Fitting a nanobody to an AP complex sigma subunit

How can a binder cover an oily patch while also satisfying the polar groups around it? That is the problem on the AP complex subunit sigma from Cryptosporidium, where a largely hydrophobic helix face lies beside loops offering acidic side chains and backbone hydrogen-bonding groups. Every structure and outcome here is computed, with no affinity measurement behind it.

Target sequence: MIHFLLLQNIKGRTRFARWYTILTYKERKYLEEEIQIKIANIENQNISYFNIGNKKIVYKRFSNIYIIVGIDNNDNYLFASCLIQLIAEITQKRLQRISEIDIVYQSKRFSAIIDEIVMGGEVIDTSIPNILKRLRYI

Starting nanobody: EVQLVESGGGLVQAGESLRLSCAASGSDRPIAFWGWYRQPPGKQREGVAAILLGTATAYAESVKGRFAISKANAKNTVYLQMNSLRPEDTAVYYCKVLYKGRDYWGQGTQVTVSS

Modelled complex:
């Protein structure tokens, strides 16, 4: 189960969020802050992960932005790694670049990409051609 | 109901290679998410490799450069090529797919690597 998807810049500022499980505002802020702190202590361009409570946080850096996925602690981080790569590939094809500026400037289009892949914490489509076809009218 | 059958396990010497197969049946659409997991003796099950067909692969750090996941053309089958095997790769290897929001597991195949 995917609990959330976040994009944070290298300063730890959240630029995009999707919360698929019910969390209070305080719980969301706690997770965002803890993720920022832990990522800052792990400076790495490769896929990485760590735990916060009962959640596994899987992330990868692209330019000046992190794509971050929260999953169940006992889930395989490799599927989250593949999901991050899928999101990155579609974003590259639709928005030309994966960067903070492009995602913020084109946030409606980025939201549409995410919503074609993940709904209710479940991956609903992984076909890049089908996803791109549905997105061309946005 | 999706069913998975793993095959290709066995006993080998350290440094040798094995190729595992995972064949899926019972799906009415292509399966995009495939993974290999292993459970070493007396340890918890751990992820080994995953493939999102058409785009991406991912590997556990302990197997990067030695193991390769791939898809068989025109078949609902993925492979795990395991090169330069070590005694610590000894485990029951499981295939897993994510299909229509549900996880499906195979029964497992034993891989034993002797020194």
């Amino acid at each position: 189960m995917i609990h959330f998807l976040l994009l944070q810049n290298i300063k730890g500022r959240t630029r995009f969020a999707r919360w698929y499980t019910i969390l209070t505002y305080k719980e969301r802020k706690y997770l965002e802050e803890e993720i920022q702190i832990k990522i800052a202590n792990i400076e790495n361009q490769n896929i990485s992960y760590f735990n916060i409570g009962n959640k596994k946080i899987v992330y990868k850096r692209f330019s000046n932005i992190y794509i971050i996925v929260g999953i169940d602690n006992n889930d395989n981080y490799l599927f989250a790694s593949c999901l991050i790569q899928l999101i990155a590939e579609i974003t590259q094809k639709r928005l030309q670049r994966i960067s903070e500026i492009d995602i913020v400037y084109q946030s409606k289009r980025f939201s549409a990409i995410i919503d074609e892949i993940v709904m209710g914490g479940e991956v609903i489509d992984t076909s890049i051609p089908n996803i791109l076809k549905r997105l061309r009218y946005i | 109901e999706v069913q998975l059958v793993e095959s290709g396990g066995g006993l080998v010497q350290a440094g040798e290679s094995l190729r595992l197969s995972c064949a899926a049946s019972g799906s009415d659409r292509p399966i995009a998410f495939w993974g290999w997991y292993r459970q070493p003796p007396g340890k918890q099950r751990e992820g080994v490799a995953a493939i999102l067909l058409g785009t991406a692969t991912a590997y556990a750090e302990s197997v990067k450069g030695r193991f390769a996941i791939s898809k068989a053309n025109a078949k609902n089958t993925v492979y795990l090529q395991m090169n330069s095997l070590r005694p610590e790769d000894t485990a029951v290897y499981y295939c897993k797919v994510l299909y229509k929001g549900r996880d499906y597991w195979g029964q497992g195949t034993q891989v034993t690597v002797s020194s």

Numbering is sequential along each chain, rather than by an antibody scheme. Substitutions are always in the binder, and each trial builds on, and is compared with, the best design so far.

Q: What happens on changing alanine 32 to tyrosine in CDR1 and alanine 58 to serine in CDR2?

A: The pair scores above the starting design and is kept. Ala32 only grazes target Thr126, whereas the longer Tyr32 lies against both Asp125 and Thr126. Ser58 still touches target Leu78 and adds a hydrogen bond to Ser81. Either could account for the gain.

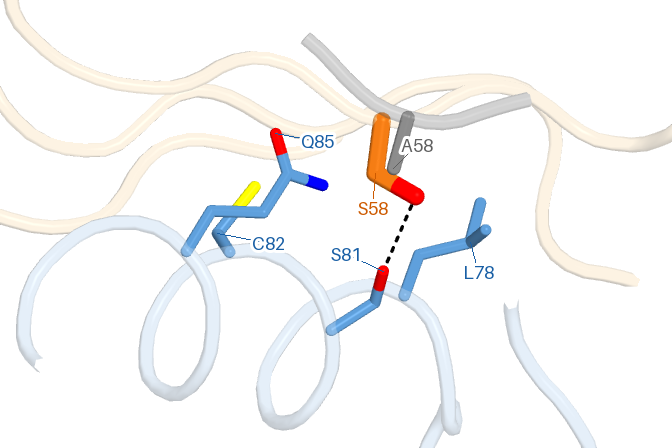
Alanine 58 to serine near target Leu78 and Ser81, with the old side chain gray, the new one orange and target residues blue. In every panel, a dashed line is a polar contact in that particular model; the description keeps to bonds found in a majority of the models.

Q: What about leucine 52 to phenylalanine, in CDR2?

A: It scores far below the best design so far. Leu52 nestles against target Cys82, Leu86 and Thr126, but with Phe52 no reliable binding arrangement is predicted. Both residues are hydrophobic, so the likely difficulty is shape: a broad, rigid ring may not fit where a branched chain does.

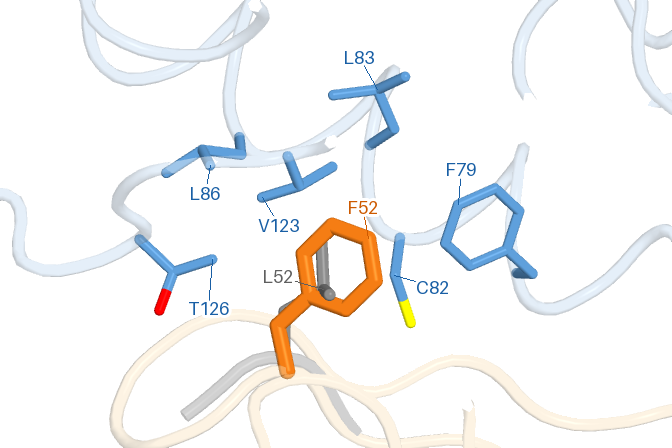
Leucine 52 to phenylalanine, with target Cys82, Leu86 and Thr126.

Q: How does leucine 98 to methionine, in CDR3, compare?

A: This one scores above the best design so far and is carried forward. Both side chains rest on target Phe79, so the contacts alone do not explain it. Perhaps the flexible, unbranched methionine settles more comfortably against the ring.

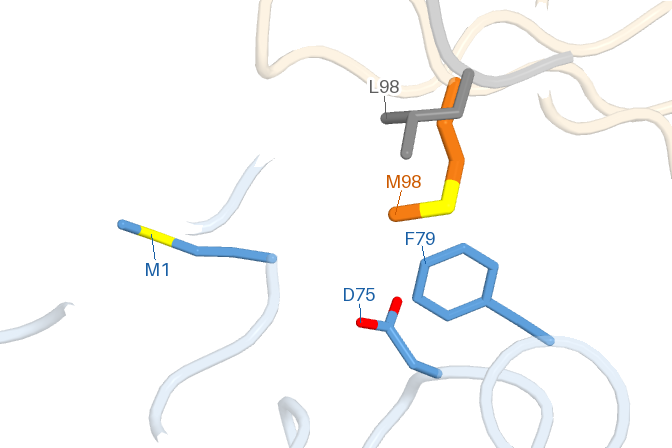
Leucine 98 to methionine beside target Phe79.

Q: Suppose CDR2 takes isoleucine 51 to serine together with leucine 52 to arginine?

A: The variant falls far below the best design so far. Ile51 only brushes target Cys82, while Leu52 sits firmly on it and its neighbors; after the substitutions, the complex cannot be placed with confidence. Burying a charge in that mostly nonpolar spot could be costly, though Ser51 might also weaken the nanobody's own packing.

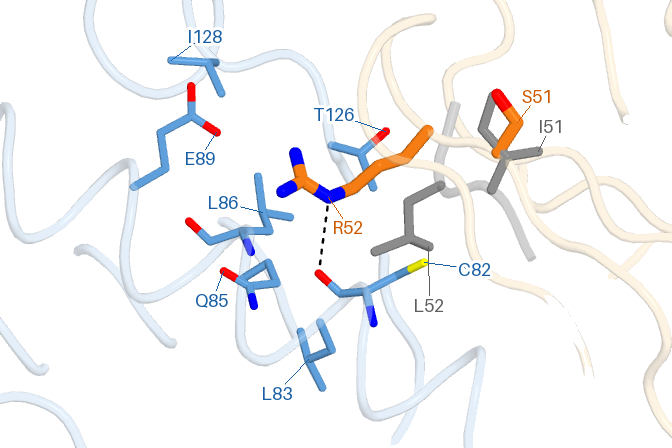
Leucine 52 to arginine and isoleucine 51 to serine, with target Cys82, Leu86 and Thr126.

Q: What comes of phenylalanine 33 to isoleucine, in CDR1?

A: It scores about level with the best design so far, and Phe33 stays. Ile33 retains the contact with target Phe79 and also reaches Val123. An aromatic ring seems dispensable here, but an added contact does not guarantee a gain.

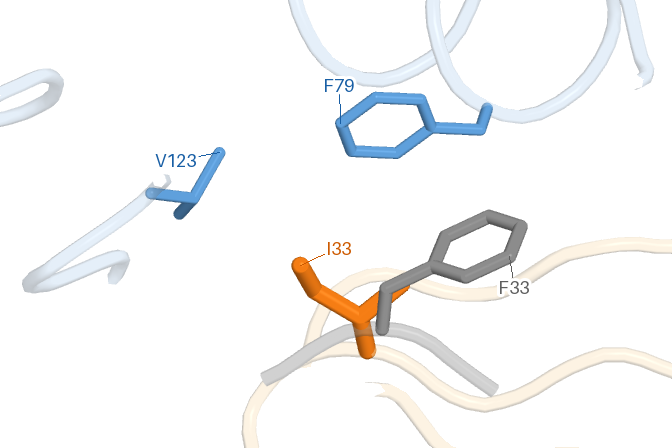
Phenylalanine 33 to isoleucine, with target Phe79 and Val123.

Q: And phenylalanine 33 to tryptophan, threonine 55 to methionine and serine 58 to phenylalanine, all at once?

A: Together they score far below the best design so far. The original residues meet target Phe79, Leu86 and Leu78 respectively, with Ser58 also bonding to Ser81. The variant has no dependable predicted pose. All three side chains grow, so crowding is plausible, but none can be singled out.

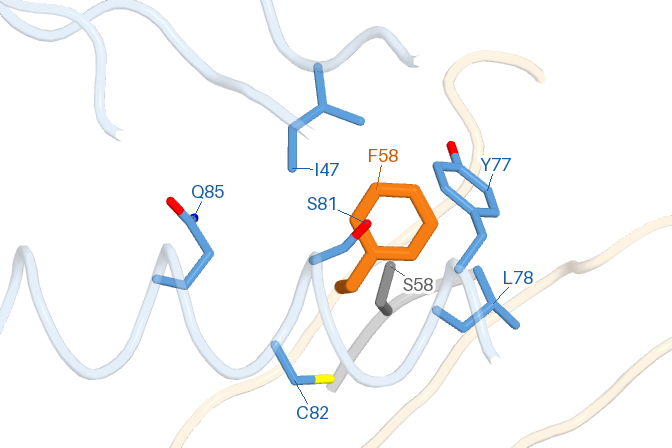
Serine 58 to phenylalanine, with target Leu78, Ser81 and Cys82.

Q: What follows from threonine 55 to tyrosine, alanine 56 to asparagine and serine 58 to alanine, all in CDR2?

A: The combination scores above the best design so far, and all three are kept. Where Thr55 touches target Leu86, Tyr55 spreads across Gln85, Leu86, Glu89 and Ile128, hydrogen bonding to Glu89 and the Gln85 backbone. Tyrosine's ring and hydroxyl seem suited to this mixed surface, although its contribution is not isolated.

Asn56 touches target Cys82 as alanine does, and Ala58 holds Leu78 but gives up the bond to Ser81. Elsewhere, binder Phe33 reaches target Val123, while framework Tyr37 gains contact with Asp75 and a bond to the Asn76 backbone.

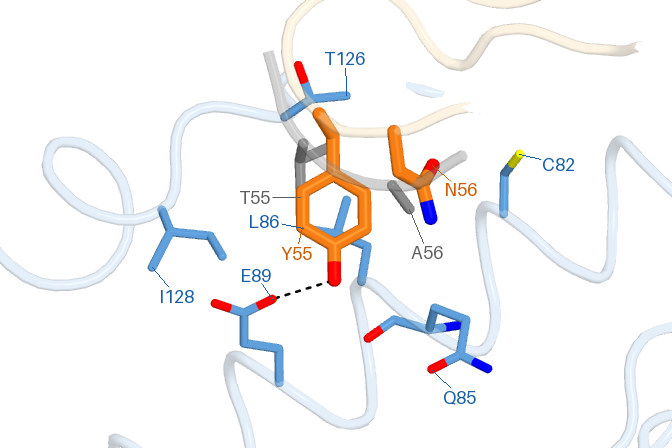
Threonine 55 to tyrosine and alanine 56 to asparagine, with target Cys82, Gln85, Leu86, Glu89 and Ile128.

Q: Where do leucine 52 to alanine and methionine 98 to leucine leave the design?

A: It scores far below the best design so far, with no trustworthy pose. Alanine is probably too short to fill the space Leu52 occupies among target Cys82, Leu86 and Thr126. The other substitution undoes an earlier gain at target Phe79, so both may contribute.

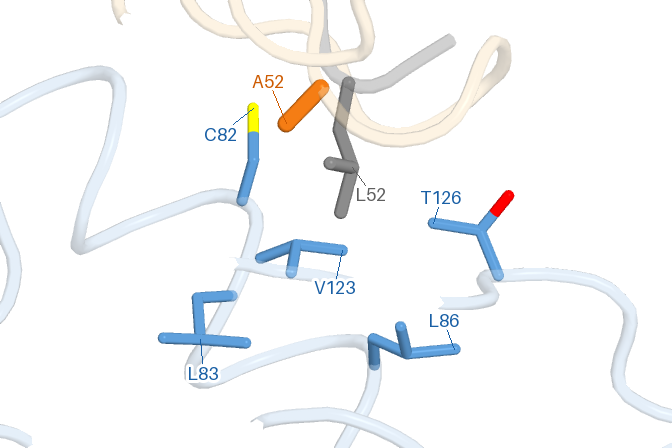
Leucine 52 to alanine, laid onto the earlier design's pose, with target Cys82, Leu86 and Thr126.

Q: How about tyrosine 32 to threonine with methionine 98 to phenylalanine?

A: This pair also lands far below the best design so far. By now Tyr32 runs along the target loop from Val123 to Thr126 and hydrogen bonds to the Ile124 backbone; Thr32 merely skims Val123. Phe98 leaves target Phe79 for Met1 and Glu122, and binder Tyr37, Ala50 and Lys96 lose Phe79 too. A new bond from binder Tyr55 to the target's Leu86 backbone apparently cannot compensate.

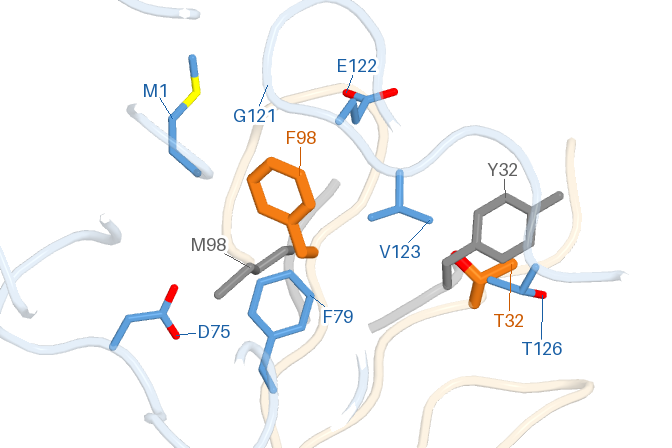
Methionine 98 to phenylalanine and tyrosine 32 to threonine, with target Met1, Phe79, Glu122 and Val123.

Q: What if leucine 53 to lysine, in CDR2, accompanies methionine 98 to leucine?

A: The result scores far below the best design so far. The Leu53 backbone hydrogen bonds to target Thr126, which Lys53 scarcely reaches. Leu98 makes no stable contact in place of methionine's with target Phe79, and binder Tyr37 slips off Asp75. Even a backbone bond may depend on how side chains position a loop, though the two effects cannot be separated.

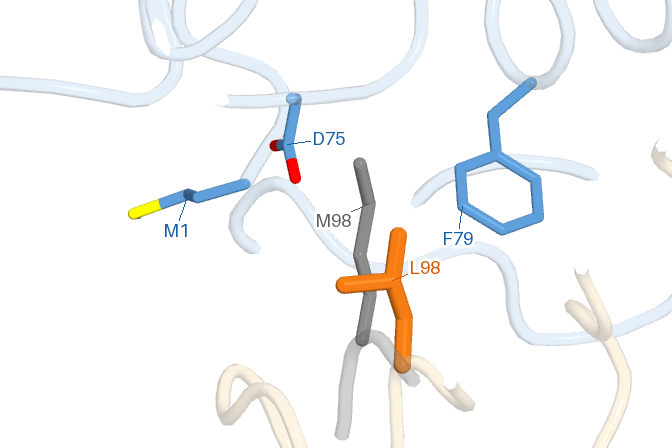
Methionine 98 to leucine, with target Met1, Asp75 and Phe79.

Q: How do phenylalanine 33 to leucine and alanine 58 to valine fare?

A: They score below the best design so far. Leu33 keeps target Phe79 but loses Val123, while Val58 adds Cys82 to its Leu78 contact. Binder Asn56 gains a bond to target Gln85, and binder Met98 reaches Ile2. The lost Val123 contact or extra bulk at position 58 may outweigh these additions.

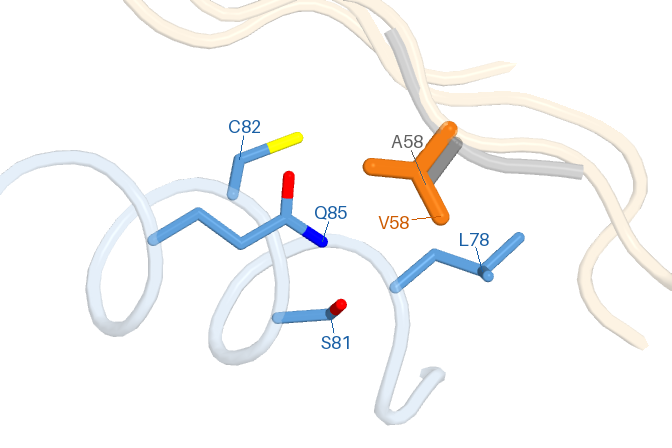
Alanine 58 to valine, with target Leu78 and Cys82.

Q: What does phenylalanine 33 to valine do?

A: Val33 scores above the best design so far and is adopted. It touches target Phe79 and Val123 just as phenylalanine does, with less bulk. Binder Tyr55 gains a bond to the target's Leu86 backbone, while binder Tyr37 and Lys96 lose Phe79. The smaller residue may let the surfaces settle differently, but the contacts offer no clear explanation.

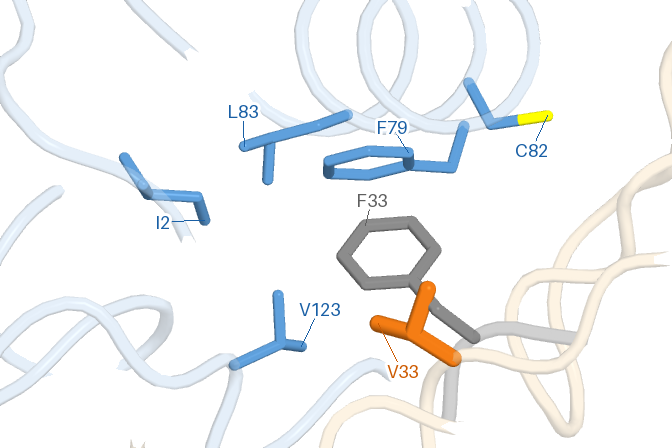
Phenylalanine 33 to valine, with target Phe79 and Val123.

Q: And valine 33 to tyrosine?

A: Tyrosine scores below the best design so far. It keeps target Phe79 but misses Val123, and binder Ala50 loses its own hold on Phe79. A long ring with a polar tip seems a poorer match for this hydrophobic spot than compact valine.

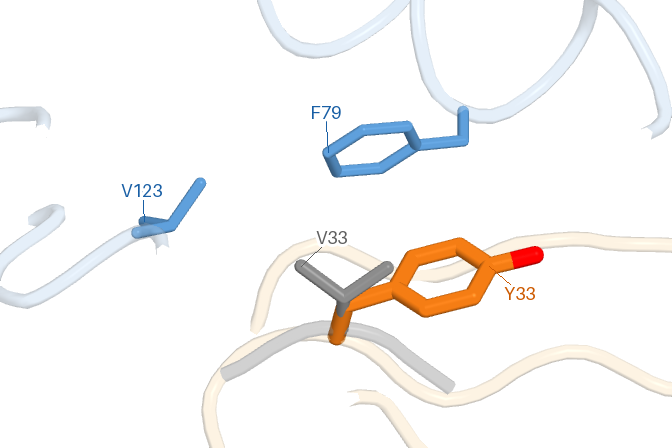
Valine 33 to tyrosine, with target Phe79 and Val123.

Q: What is the effect of tyrosine 32 to lysine plus valine 33 to phenylalanine?

A: The design drops far below the best design so far. Lys32 only skirts the target loop, losing tyrosine's packing and its bond to Ile124. Phe33 preserves valine's contacts, binder Tyr37 and Lys96 regain target Phe79, and binder Lys100 meets Glu122. Losing the Tyr32 ring looks costly, but Phe33 also reverses an earlier gain.

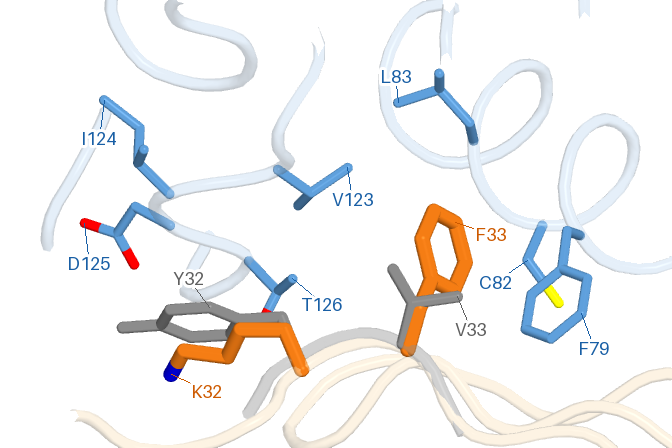
Tyrosine 32 to lysine and valine 33 to phenylalanine, with target Phe79 and the loop from Val123 to Thr126.

Q: What about tyrosine 32 to glycine?

A: Gly32 scores below the best design so far. Packing along the target loop and the bond to Ile124 give way to a faint touch on Thr126, and binder Leu52 loses target Leu86. As a single substitution, this shows that Tyr32 matters to the prediction, perhaps partly by steadying nearby contacts.

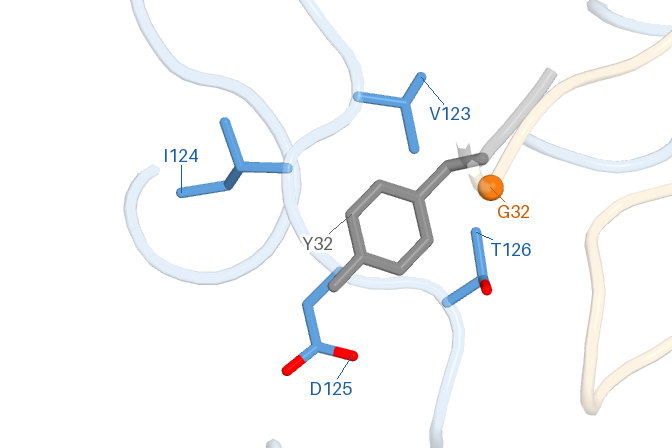
Tyrosine 32 to glycine, with target Val123, Ile124, Asp125 and Thr126.

Q: What happens with valine 33 to isoleucine and, in CDR3, glycine 101 to asparagine?

A: This pair scores above the best design so far and is kept. Ile33 maintains contact with target Phe79 and Val123. Gly101 hardly reaches target Met1 and Glu122, whereas Asn101 rests on Met1 and hydrogen bonds to the Gly120 backbone. Bonds from binder Tyr55 to the target's Leu86 backbone and from the binder's Lys100 backbone to Glu122 disappear. The new amide is a plausible source of the gain, but it is not tested alone.

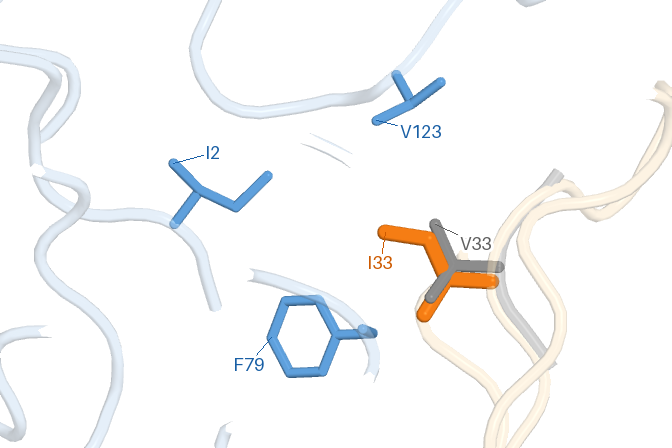
Valine 33 to isoleucine, with target Ile2, Phe79 and Val123.

That design is the best overall, scoring far above the start with a confidently predicted interface. It carries Tyr32, Ile33, Tyr55, Asn56, Met98 and Asn101, with position 58 back at alanine.

Final nanobody: EVQLVESGGGLVQAGESLRLSCAASGSDRPIYIWGWYRQPPGKQREGVAAILLGYNTAYAESVKGRFAISKANAKNTVYLQMNSLRPEDTAVYYCKVMYKNRDYWGQGTQVTVSS

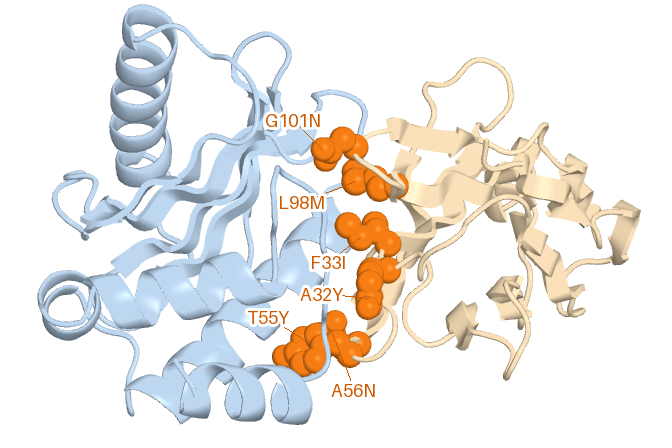
The final complex, with the target pale blue, the binder pale orange and side chains that differ from the start as orange spheres.

So what does this target want? At the hydrophobic center, the predictions favor moderate, well-fitted side chains: binder Leu52 against target Cys82, Leu86, Val123 and Thr126, valine or isoleucine at 33 against Phe79 and Val123, Met98 against Phe79 and Met1, and small residues at 50 and 58 beside Leu78.

Around that center, they favor residues that both pack and hydrogen bond: binder Tyr32 along the target's Val123 to Thr126 loop, Tyr55 across Gln85 to Glu89, Tyr37 at Asn76 and Asn101 near Met1 and Gly120. The binder's Leu53 backbone bonds to target Thr126. Binder Arg29 and Lys96 form salt bridges with target Glu122 and Asp75, though these go untested, as does the possible repulsion between binder Asp103 and target Asp72 and Asp75.

The predictions argue against replacing Leu52, giving up Tyr32, or placing tyrosine at 33 or leucine at 98. Lysine at 53 and phenylalanine at 58 or 98 are suspect too, but appear only alongside other substitutions.